# Side-chain changes in a minibinder against a 2'-5' RNA ligase

A phenylalanine on a β-strand, in the company of histidines, threonines and lysine-rich loops, marked the site addressed on the 2'-5' RNA ligase of Shirahamavirus PTm1. The binder was a helical miniprotein of 67 residues. All structures and effects described here came from computation, not from experiment.

Target sequence: MKKVTYYFATQLKDVDNKFQEAQVSIPSTSLHFDDIDTHARGLETERHVTLYFSVTENDHISLVNLEAGLRHVVPQVDLDTEVEITDVFVFKTDKYEAIVAKTNNESLNEVNAKLVSHMMLYGIEPMRKEFKQHVTLGYVKVGESDKLIPQLKDKLVGTKFIVDVFKTARTDKAETYKTKVETELKFV

Starting binder: SSSYDDMVDSFLDAHDEDPDLPDFIRENSEAETPDELKERWREFQAENGRESSEAAEDAIDYYFILT

Predicted structure:
Amino acid sequence: MKKVTYYFATQLKDVDNKFQEAQVSIPSTSLHFDDIDTHARGLETERHVTLYFSVTENDHISLVNLEAGLRHVVPQVDLDTEVEITDVFVFKTDKYEAIVAKTNNESLNEVNAKLVSHMMLYGIEPMRKEFKQHVTLGYVKVGESDKLIPQLKDKLVGTKFIVDVFKTARTDKAETYKTKVETELKFV
Amino acid sequence: SSSYDDMVDSFLDAHDEDPDLPDFIRENSEAETPDELKERWREFQAENGRESSEAAEDAIDYYFILT
């Protein structure tokens, strides 16, 4: 049975460029890359907070339906568009360490909850039950994050970014390639 | 665009190869680190007479980043 992903996120807009400044402060020699040809990993270029992610065999939800979901859900929330970074931490793996900024914006918690409810109308459950807001800065070599975290916290904790652009996407797997379709919506 | 998209693609591939993986992740979503969840996955696979694959363990790492 074919599997598909359904995805909702909000894109980061740096209020005062401090996020980008923090990213570029990571030494290039510390950066991890999986493959030179794909440039996979390194610094995150599409900064976002994932609001919903699922993998499912239910492949019947079109991009048009996902977009309609955003248009239904987001206006129901009194959106606090200024999101504060509250911490910097790391997902350590045996191949790399992902440095992430933590956020805890209550309006985004409500968007997540409403997206979960909306997708449940189709019988689709999210991959993670507990919503943990984070934004990836980039990926460093194993053992490189601990020395970087204190200065990244100093640069980022207490800073804010704007969330007013939302993205949704679905990704299907074919035998030889993946097909991703996506759209972005601005809410003001 | 490339790092997140690559993880999603790899996540899909891993779930095709290990069909138990989506439900396993959902049932163990309280795990707080990649190492914790991977250790539980290895135990689950061993109980079912299977070895953990690199693709499945990579997908577990990606789960923390993607979600």

At each step, a script made changes to the best design so far, called the reference.

## Step 1. Positions 4 and 65

The binder received tryptophan in place of Tyr4 and proline in place of Ile65. Tyr4, in helix 1, had touched target Tyr7 and His48 and hydrogen-bonded to Thr50. Ile65, in helix 4, had rested against target Tyr96 and Ala98, its backbone bonded to His134.

The variant's predicted grip was looser than before. Tryptophan added target Phe53 but lost the Thr50 bond, while proline left Tyr96 for Phe91 and Tyr139. The missing hydroxyl or the altered fit at position 65 may have been responsible.

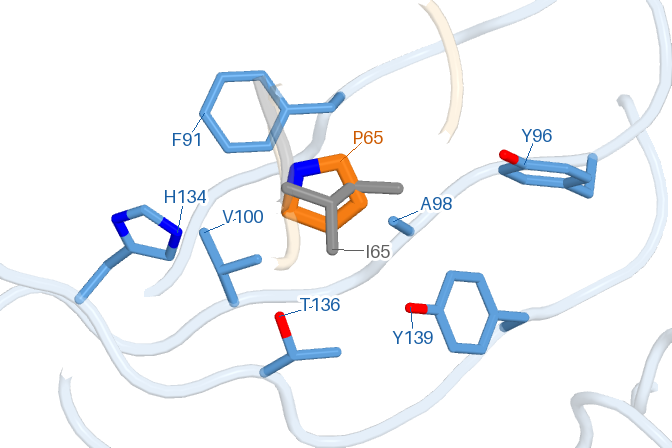
Proline (orange) in place of binder Ile65 (gray), with target residues including Phe91, Tyr96 and Ala98 in blue. Here and below, any dashes link polar atoms that lie close in one sampled model; only those that persist from model to model count as bonds in the text.

## Step 2. Positions 6 and 64

Asparagine was put in place of both Asp6, which had grazed target Ala40, and Phe64, which had leaned on target Phe91.

With these changes, the target was predicted to be engaged far worse than by the reference. Binder Asn64 still met target Phe91 and hydrogen-bonded to Arg128, while position 6 stayed peripheral. A small amide was probably a poor substitute for ring-to-ring contact.

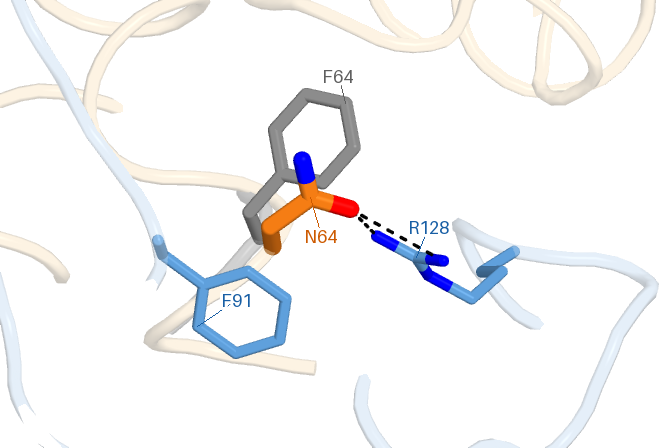
Asparagine in place of binder Phe64, beside target Phe91 and Arg128.

## Step 3. Positions 3, 58 and 66

This step put glycine in place of Ser3, histidine in place of Asp58 and isoleucine in place of Leu66. On the target, the serine had skimmed the Arg41 loop, the aspartate had paired with Lys95, and the leucine had contacted Phe53 and Thr50.

Computationally, this binder bound unfavorably compared with the reference. The salt bridge disappeared, and isoleucine kept a backbone bond to target Thr50 but missed Phe53. Either loss, or glycine's low helix propensity, could have contributed.

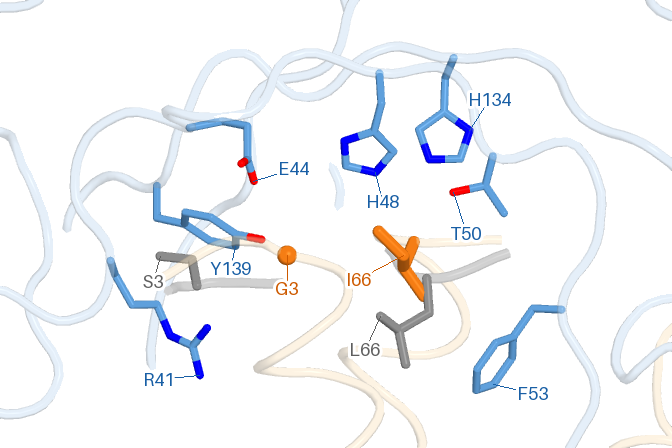
Isoleucine in place of binder Leu66 and glycine in place of Ser3, with target Glu44, Thr50 and Phe53.

## Step 4. Positions 11 and 65

The variant carried methionine in place of Phe11 and serine in place of Ile65. The phenylalanine had nestled among target Phe53, Val55 and Met127, and the isoleucine against Tyr96 and Ala98.

Its predicted grip was far looser than before. The complex could not be modelled reliably, so no new contacts could be read. Weakening both hydrophobic patches together was a plausible cause.

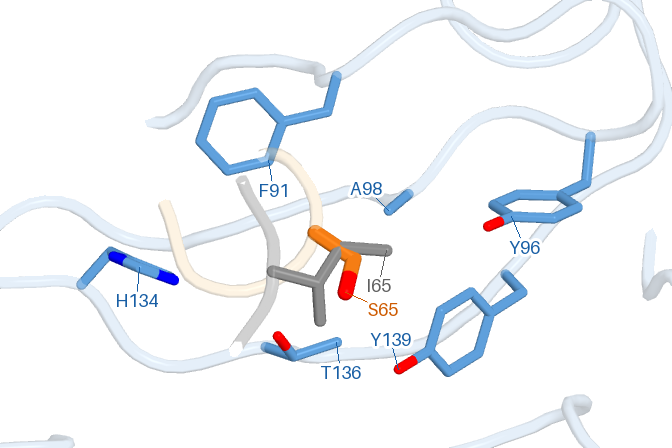
Serine in place of binder Ile65, overlaid on the reference pose near target Tyr96, Ala98 and His134.

## Step 5. Positions 12 and 63

Glutamine went in place of Leu12, which had lain along target Lys3, Val4, Thr5 and Thr171. Phenylalanine went in place of Tyr63, which had touched target Met127 and Arg128.

With this pair, modelled engagement was better than with the reference, and both changes were carried forward. Glutamine hydrogen-bonded to target Thr5 and the backbones of Lys3 and Thr171, while phenylalanine kept the tyrosine's partners. The amide probably satisfied polar groups that leucine could only cover, although neither change was tested alone.

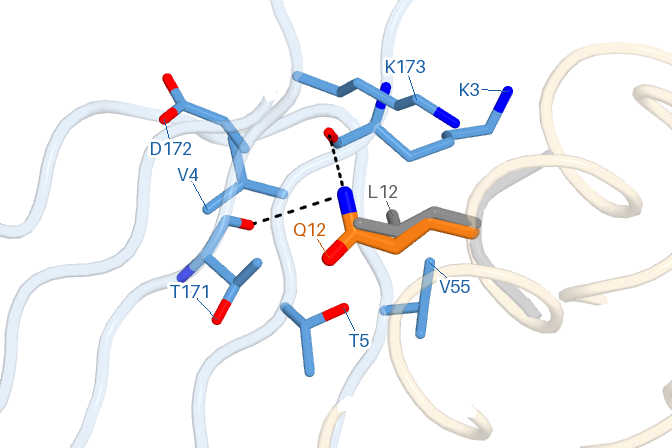
Glutamine in place of binder Leu12, among target Lys3, Thr5 and Thr171.

## Step 6. Positions 3, 15 and 16

Helix 1 received asparagine in place of Ser3, threonine in place of His15 and glutamate in place of Asp16. Respectively, the old residues had brushed the target's Arg41 loop, touched Val55 and bonded to the Lys3 backbone.

Computed binding compared favorably with the reference, and this variant became the new reference. Asparagine hydrogen-bonded to target Glu44 and the Arg41 backbone and rested on Tyr139. Threonine met target Lys3 and Val55, and glutamate kept the backbone bond while lying along Lys2 and Lys3. Longer reach at positions 3 and 16 may have helped.

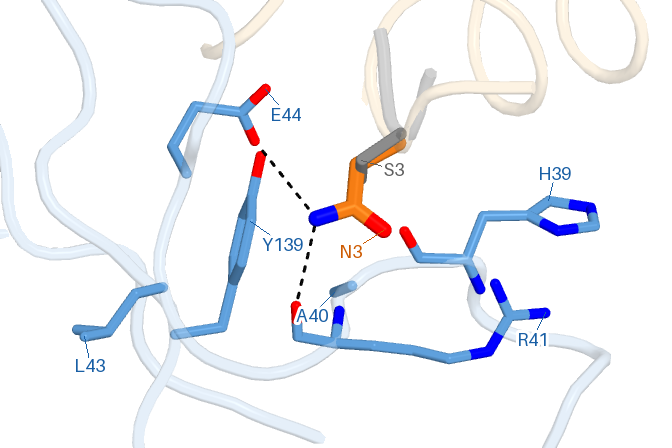
Asparagine in place of binder Ser3, near target Arg41, Glu44 and Tyr139.

## Step 7. Positions 9, 64 and 65

The changes were leucine in place of Asp9, lysine in place of Phe64 and phenylalanine in place of Ile65. The aspartate had touched target Lys178, and the helix 4 pair had covered Phe91, Tyr96 and Ala98, with backbone bonds to His134.

The predicted grip was much looser than before. Leucine retained its partner, but the new pair lost target Tyr96, Ala98 and the His134 bonds, with binder Phe65 taking over Phe91. Added charge and bulk seemed ill suited to this nonpolar patch.

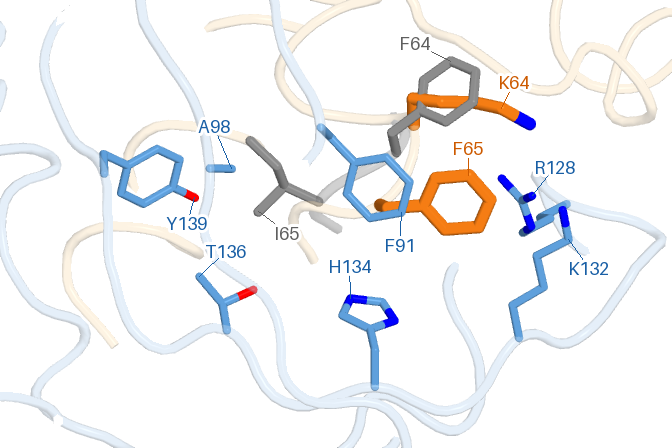
Phenylalanine in place of binder Ile65 and lysine in place of Phe64, with target Phe91, Ala98, Arg128 and His134.

## Step 8. Positions 34 and 38

Helix 3 took lysine in place of Pro34, which had skirted target Phe91, Lys92 and Thr93, and serine in place of Lys38, which had formed a salt bridge with target Asp94.

In the model, the target was engaged about as well as by the reference, which was retained. The new lysine made only glancing contact, and serine had no lasting partner. The lost bridge probably contributed little.

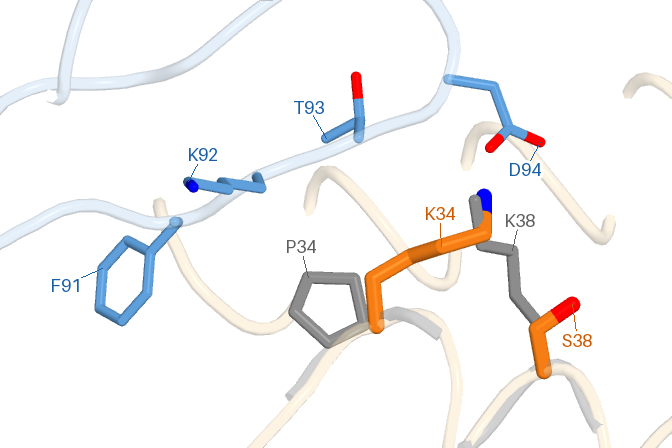
Lysine in place of binder Pro34 and serine in place of Lys38, near target Lys92 and Asp94.

## Step 9. Positions 2 and 9

Tyrosine was introduced in place of Ser2, a loop residue lying against target Glu46, and glutamate in place of Asp9, which adjoined target Lys178.

Computationally, this binder bound comparably to the reference and was not adopted. Tyrosine found no stable contact, and glutamate stayed beside the same lysine. The side chain at position 2 appeared to matter little.

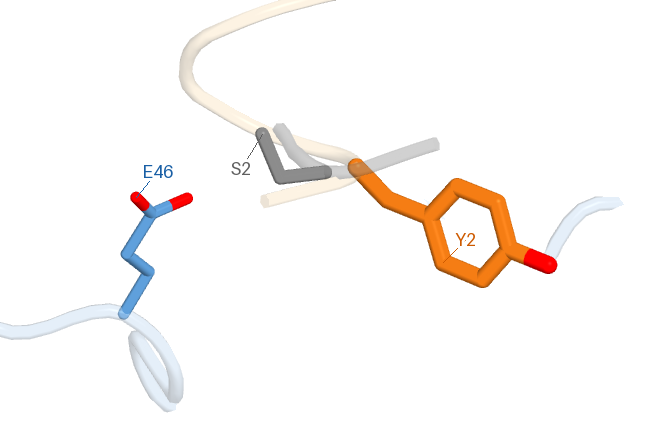
Tyrosine in place of binder Ser2, with target Glu46.

## Step 10. Positions 5 and 12

The binder carried methionine in place of Asp5 and glutamate in place of Gln12. The aspartate had sat near the like-charged target Glu46, and the glutamine had bonded to target Lys3, Thr5 and Thr171.

The predicted grip was essentially no tighter or looser, so the reference stood. Methionine reached target Tyr7 and Lys180. Glutamate kept the threonine bonds and paired with target Lys178 but, lacking an amide donor, lost the Lys3 backbone bond. Gains and losses may have balanced.

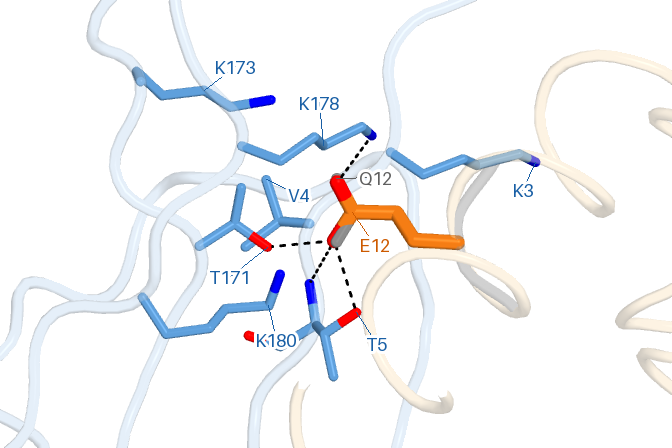
Glutamate in place of binder Gln12, among target Lys3, Thr5, Thr171 and Lys178.

## Step 11. Positions 7, 15 and 22

This step put asparagine in place of Met7, histidine in place of Thr15 and tryptophan in place of Pro22. On the target, methionine had touched His39, Ala40 and Tyr139, threonine Lys3 and Val55, and proline Met127.

With these changes, predicted engagement was worse than with the reference. Asparagine traded methionine's packing for a bond to target Arg41, and histidine retained only Lys3. Tryptophan spread from helix 2 across target Lys3, Val55, Thr56 and Met127, apparently without making up for those losses.

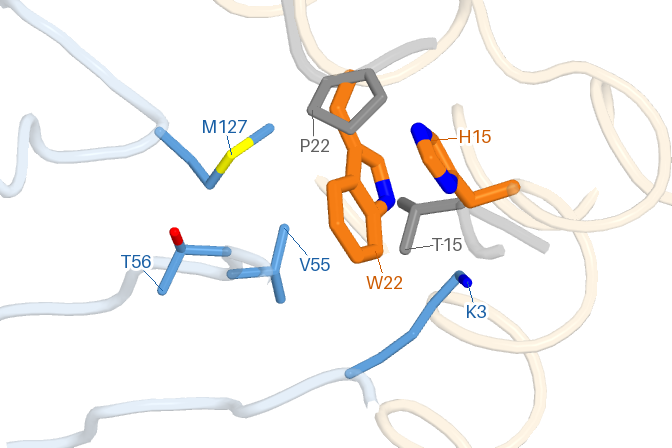
Tryptophan in place of binder Pro22 and histidine in place of Thr15, with target Lys3, Val55, Thr56 and Met127.

## Step 12. Positions 10 and 62

Methionine went in place of Ser10, which had hydrogen-bonded to target His39. Phenylalanine went in place of Tyr62, which had bonded to the target backbone at Asp37 and Thr38.

Computed binding was comparable to that of the reference, which was kept. Both new side chains made only faint contact, suggesting that the original hydrogen bonds were dispensable.

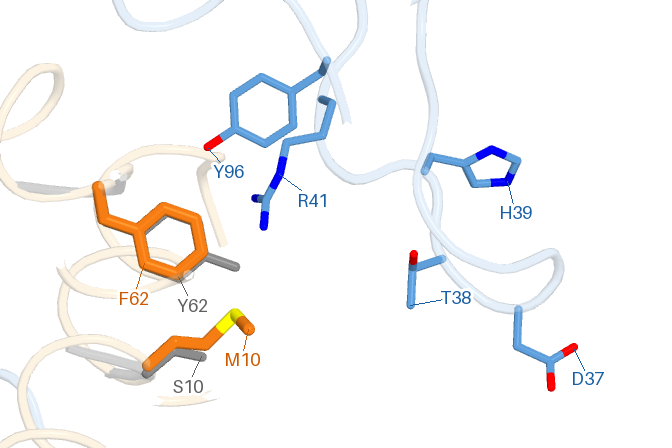
Phenylalanine in place of binder Tyr62 and methionine in place of Ser10, near target Asp37, Thr38 and His39.

## Step 13. Positions 6 and 13

The variant had asparagine in place of Asp6, which had touched target His39 and paired with Arg41, and glycine in place of Asp13, which had scarcely reached target Lys173.

Its modelled grip was about the same, leaving the reference unchanged. Asparagine kept the histidine contact without the salt bridge, and glycine remained marginal. This tolerance, although seen in a later design, pointed to position 64 as the likelier source of the loss in step 2.

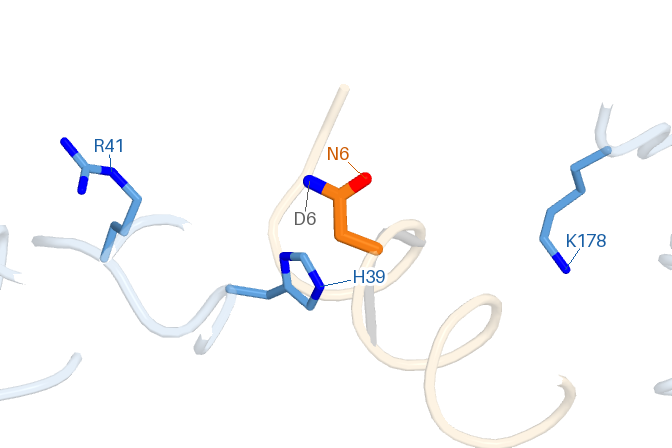
Asparagine in place of binder Asp6, beside target His39 and Arg41.

## Step 14. Positions 15 and 26

The changes were glutamate in place of Thr15, which had contacted target Lys3 and Val55, and lysine in place of Arg26. From helix 2, the arginine had lain on target Met127 and hydrogen-bonded to Ser54 and the backbones of Val55, Glu125 and Pro126.

With this pair, the target was predicted to be engaged far worse than by the reference. Lysine preserved only the target Val55 bond and Met127 contact, and glutamate hardly met Lys3. An amine probably could not reproduce the guanidinium network, though position 15 may have shared the cost.

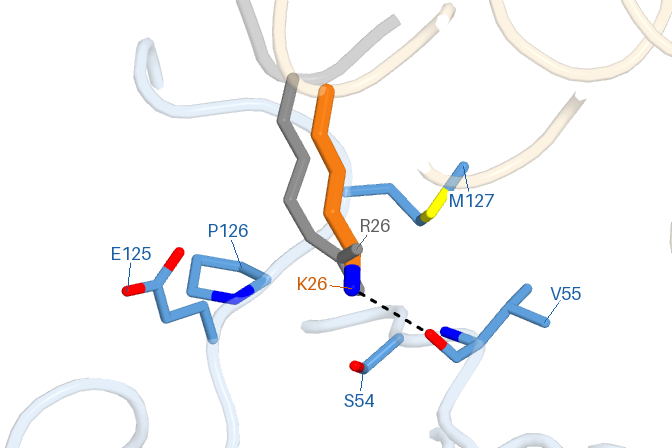
Lysine in place of binder Arg26, with target Ser54, Val55, Glu125, Pro126 and Met127.

## Step 15. Positions 2, 16 and 31

The binder received glutamine in place of Ser2, aspartate in place of Glu16 and glutamate in place of Ala31. Respectively, the old residues had touched target Glu46, held Lys2 and Lys3, and grazed Lys132.

Computationally, it bound unfavorably compared with the reference. Neither new loop residue kept a partner, and binder Asp16 made only slight contact. Shorter reach was a possible cause, although aspartate had bonded to target Lys3 in an earlier design.

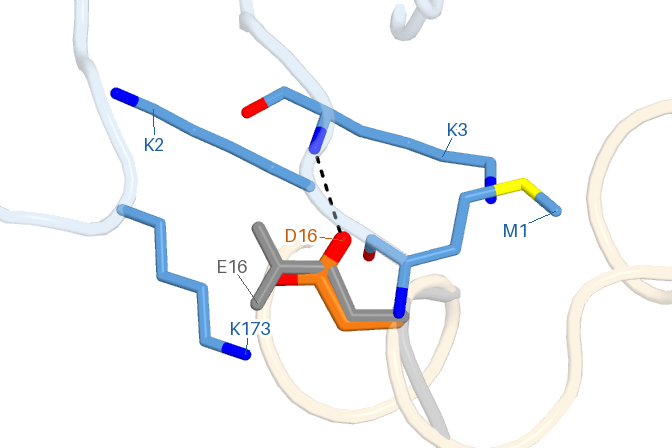
Aspartate in place of binder Glu16, near target Met1, Lys2, Lys3 and Lys173.

## The resulting design and what the predictions favored

The best design came from step 6 and was predicted to bind far better than the start, with a confidently modelled interface. Its new residues were Asn3, Gln12, Thr15, Glu16 and Phe63.

Final binder: SSNYDDMVDSFQDATEEDPDLPDFIRENSEAETPDELKERWREFQAENGRESSEAAEDAIDYFFILT

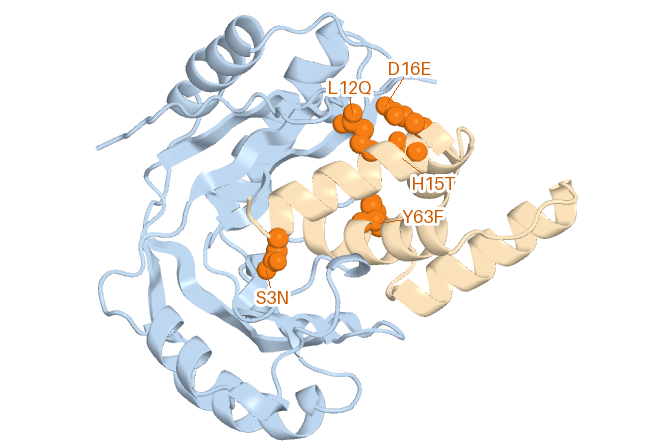
The final complex, with the target pale blue, the binder pale orange and side chains differing from the start as orange spheres.

Because changes came in groups, each positional preference remained an inference. The predictions favored a hydrophobic center: binder Phe11 and Leu66 against target Phe53, binder Phe64 and Ile65 against target Phe91, Tyr96 and Ala98, and binder Met7 against target Tyr139.

Around that center, they favored polar side chains that reached the target's backbone and hydroxyl groups: asparagine at binder position 3, tyrosine at 4, glutamine or perhaps glutamate at 12, glutamate at 16 and arginine at 26, with a compact threonine at 15. Binder positions 2, 6, 9, 10, 13, 34, 38 and 62 each tolerated a substitution. The predictions disfavored polar residues at 7 or 64, proline, serine or phenylalanine at 65, and lysine at 26, and new contacts elsewhere did not appear to offset a disturbed center.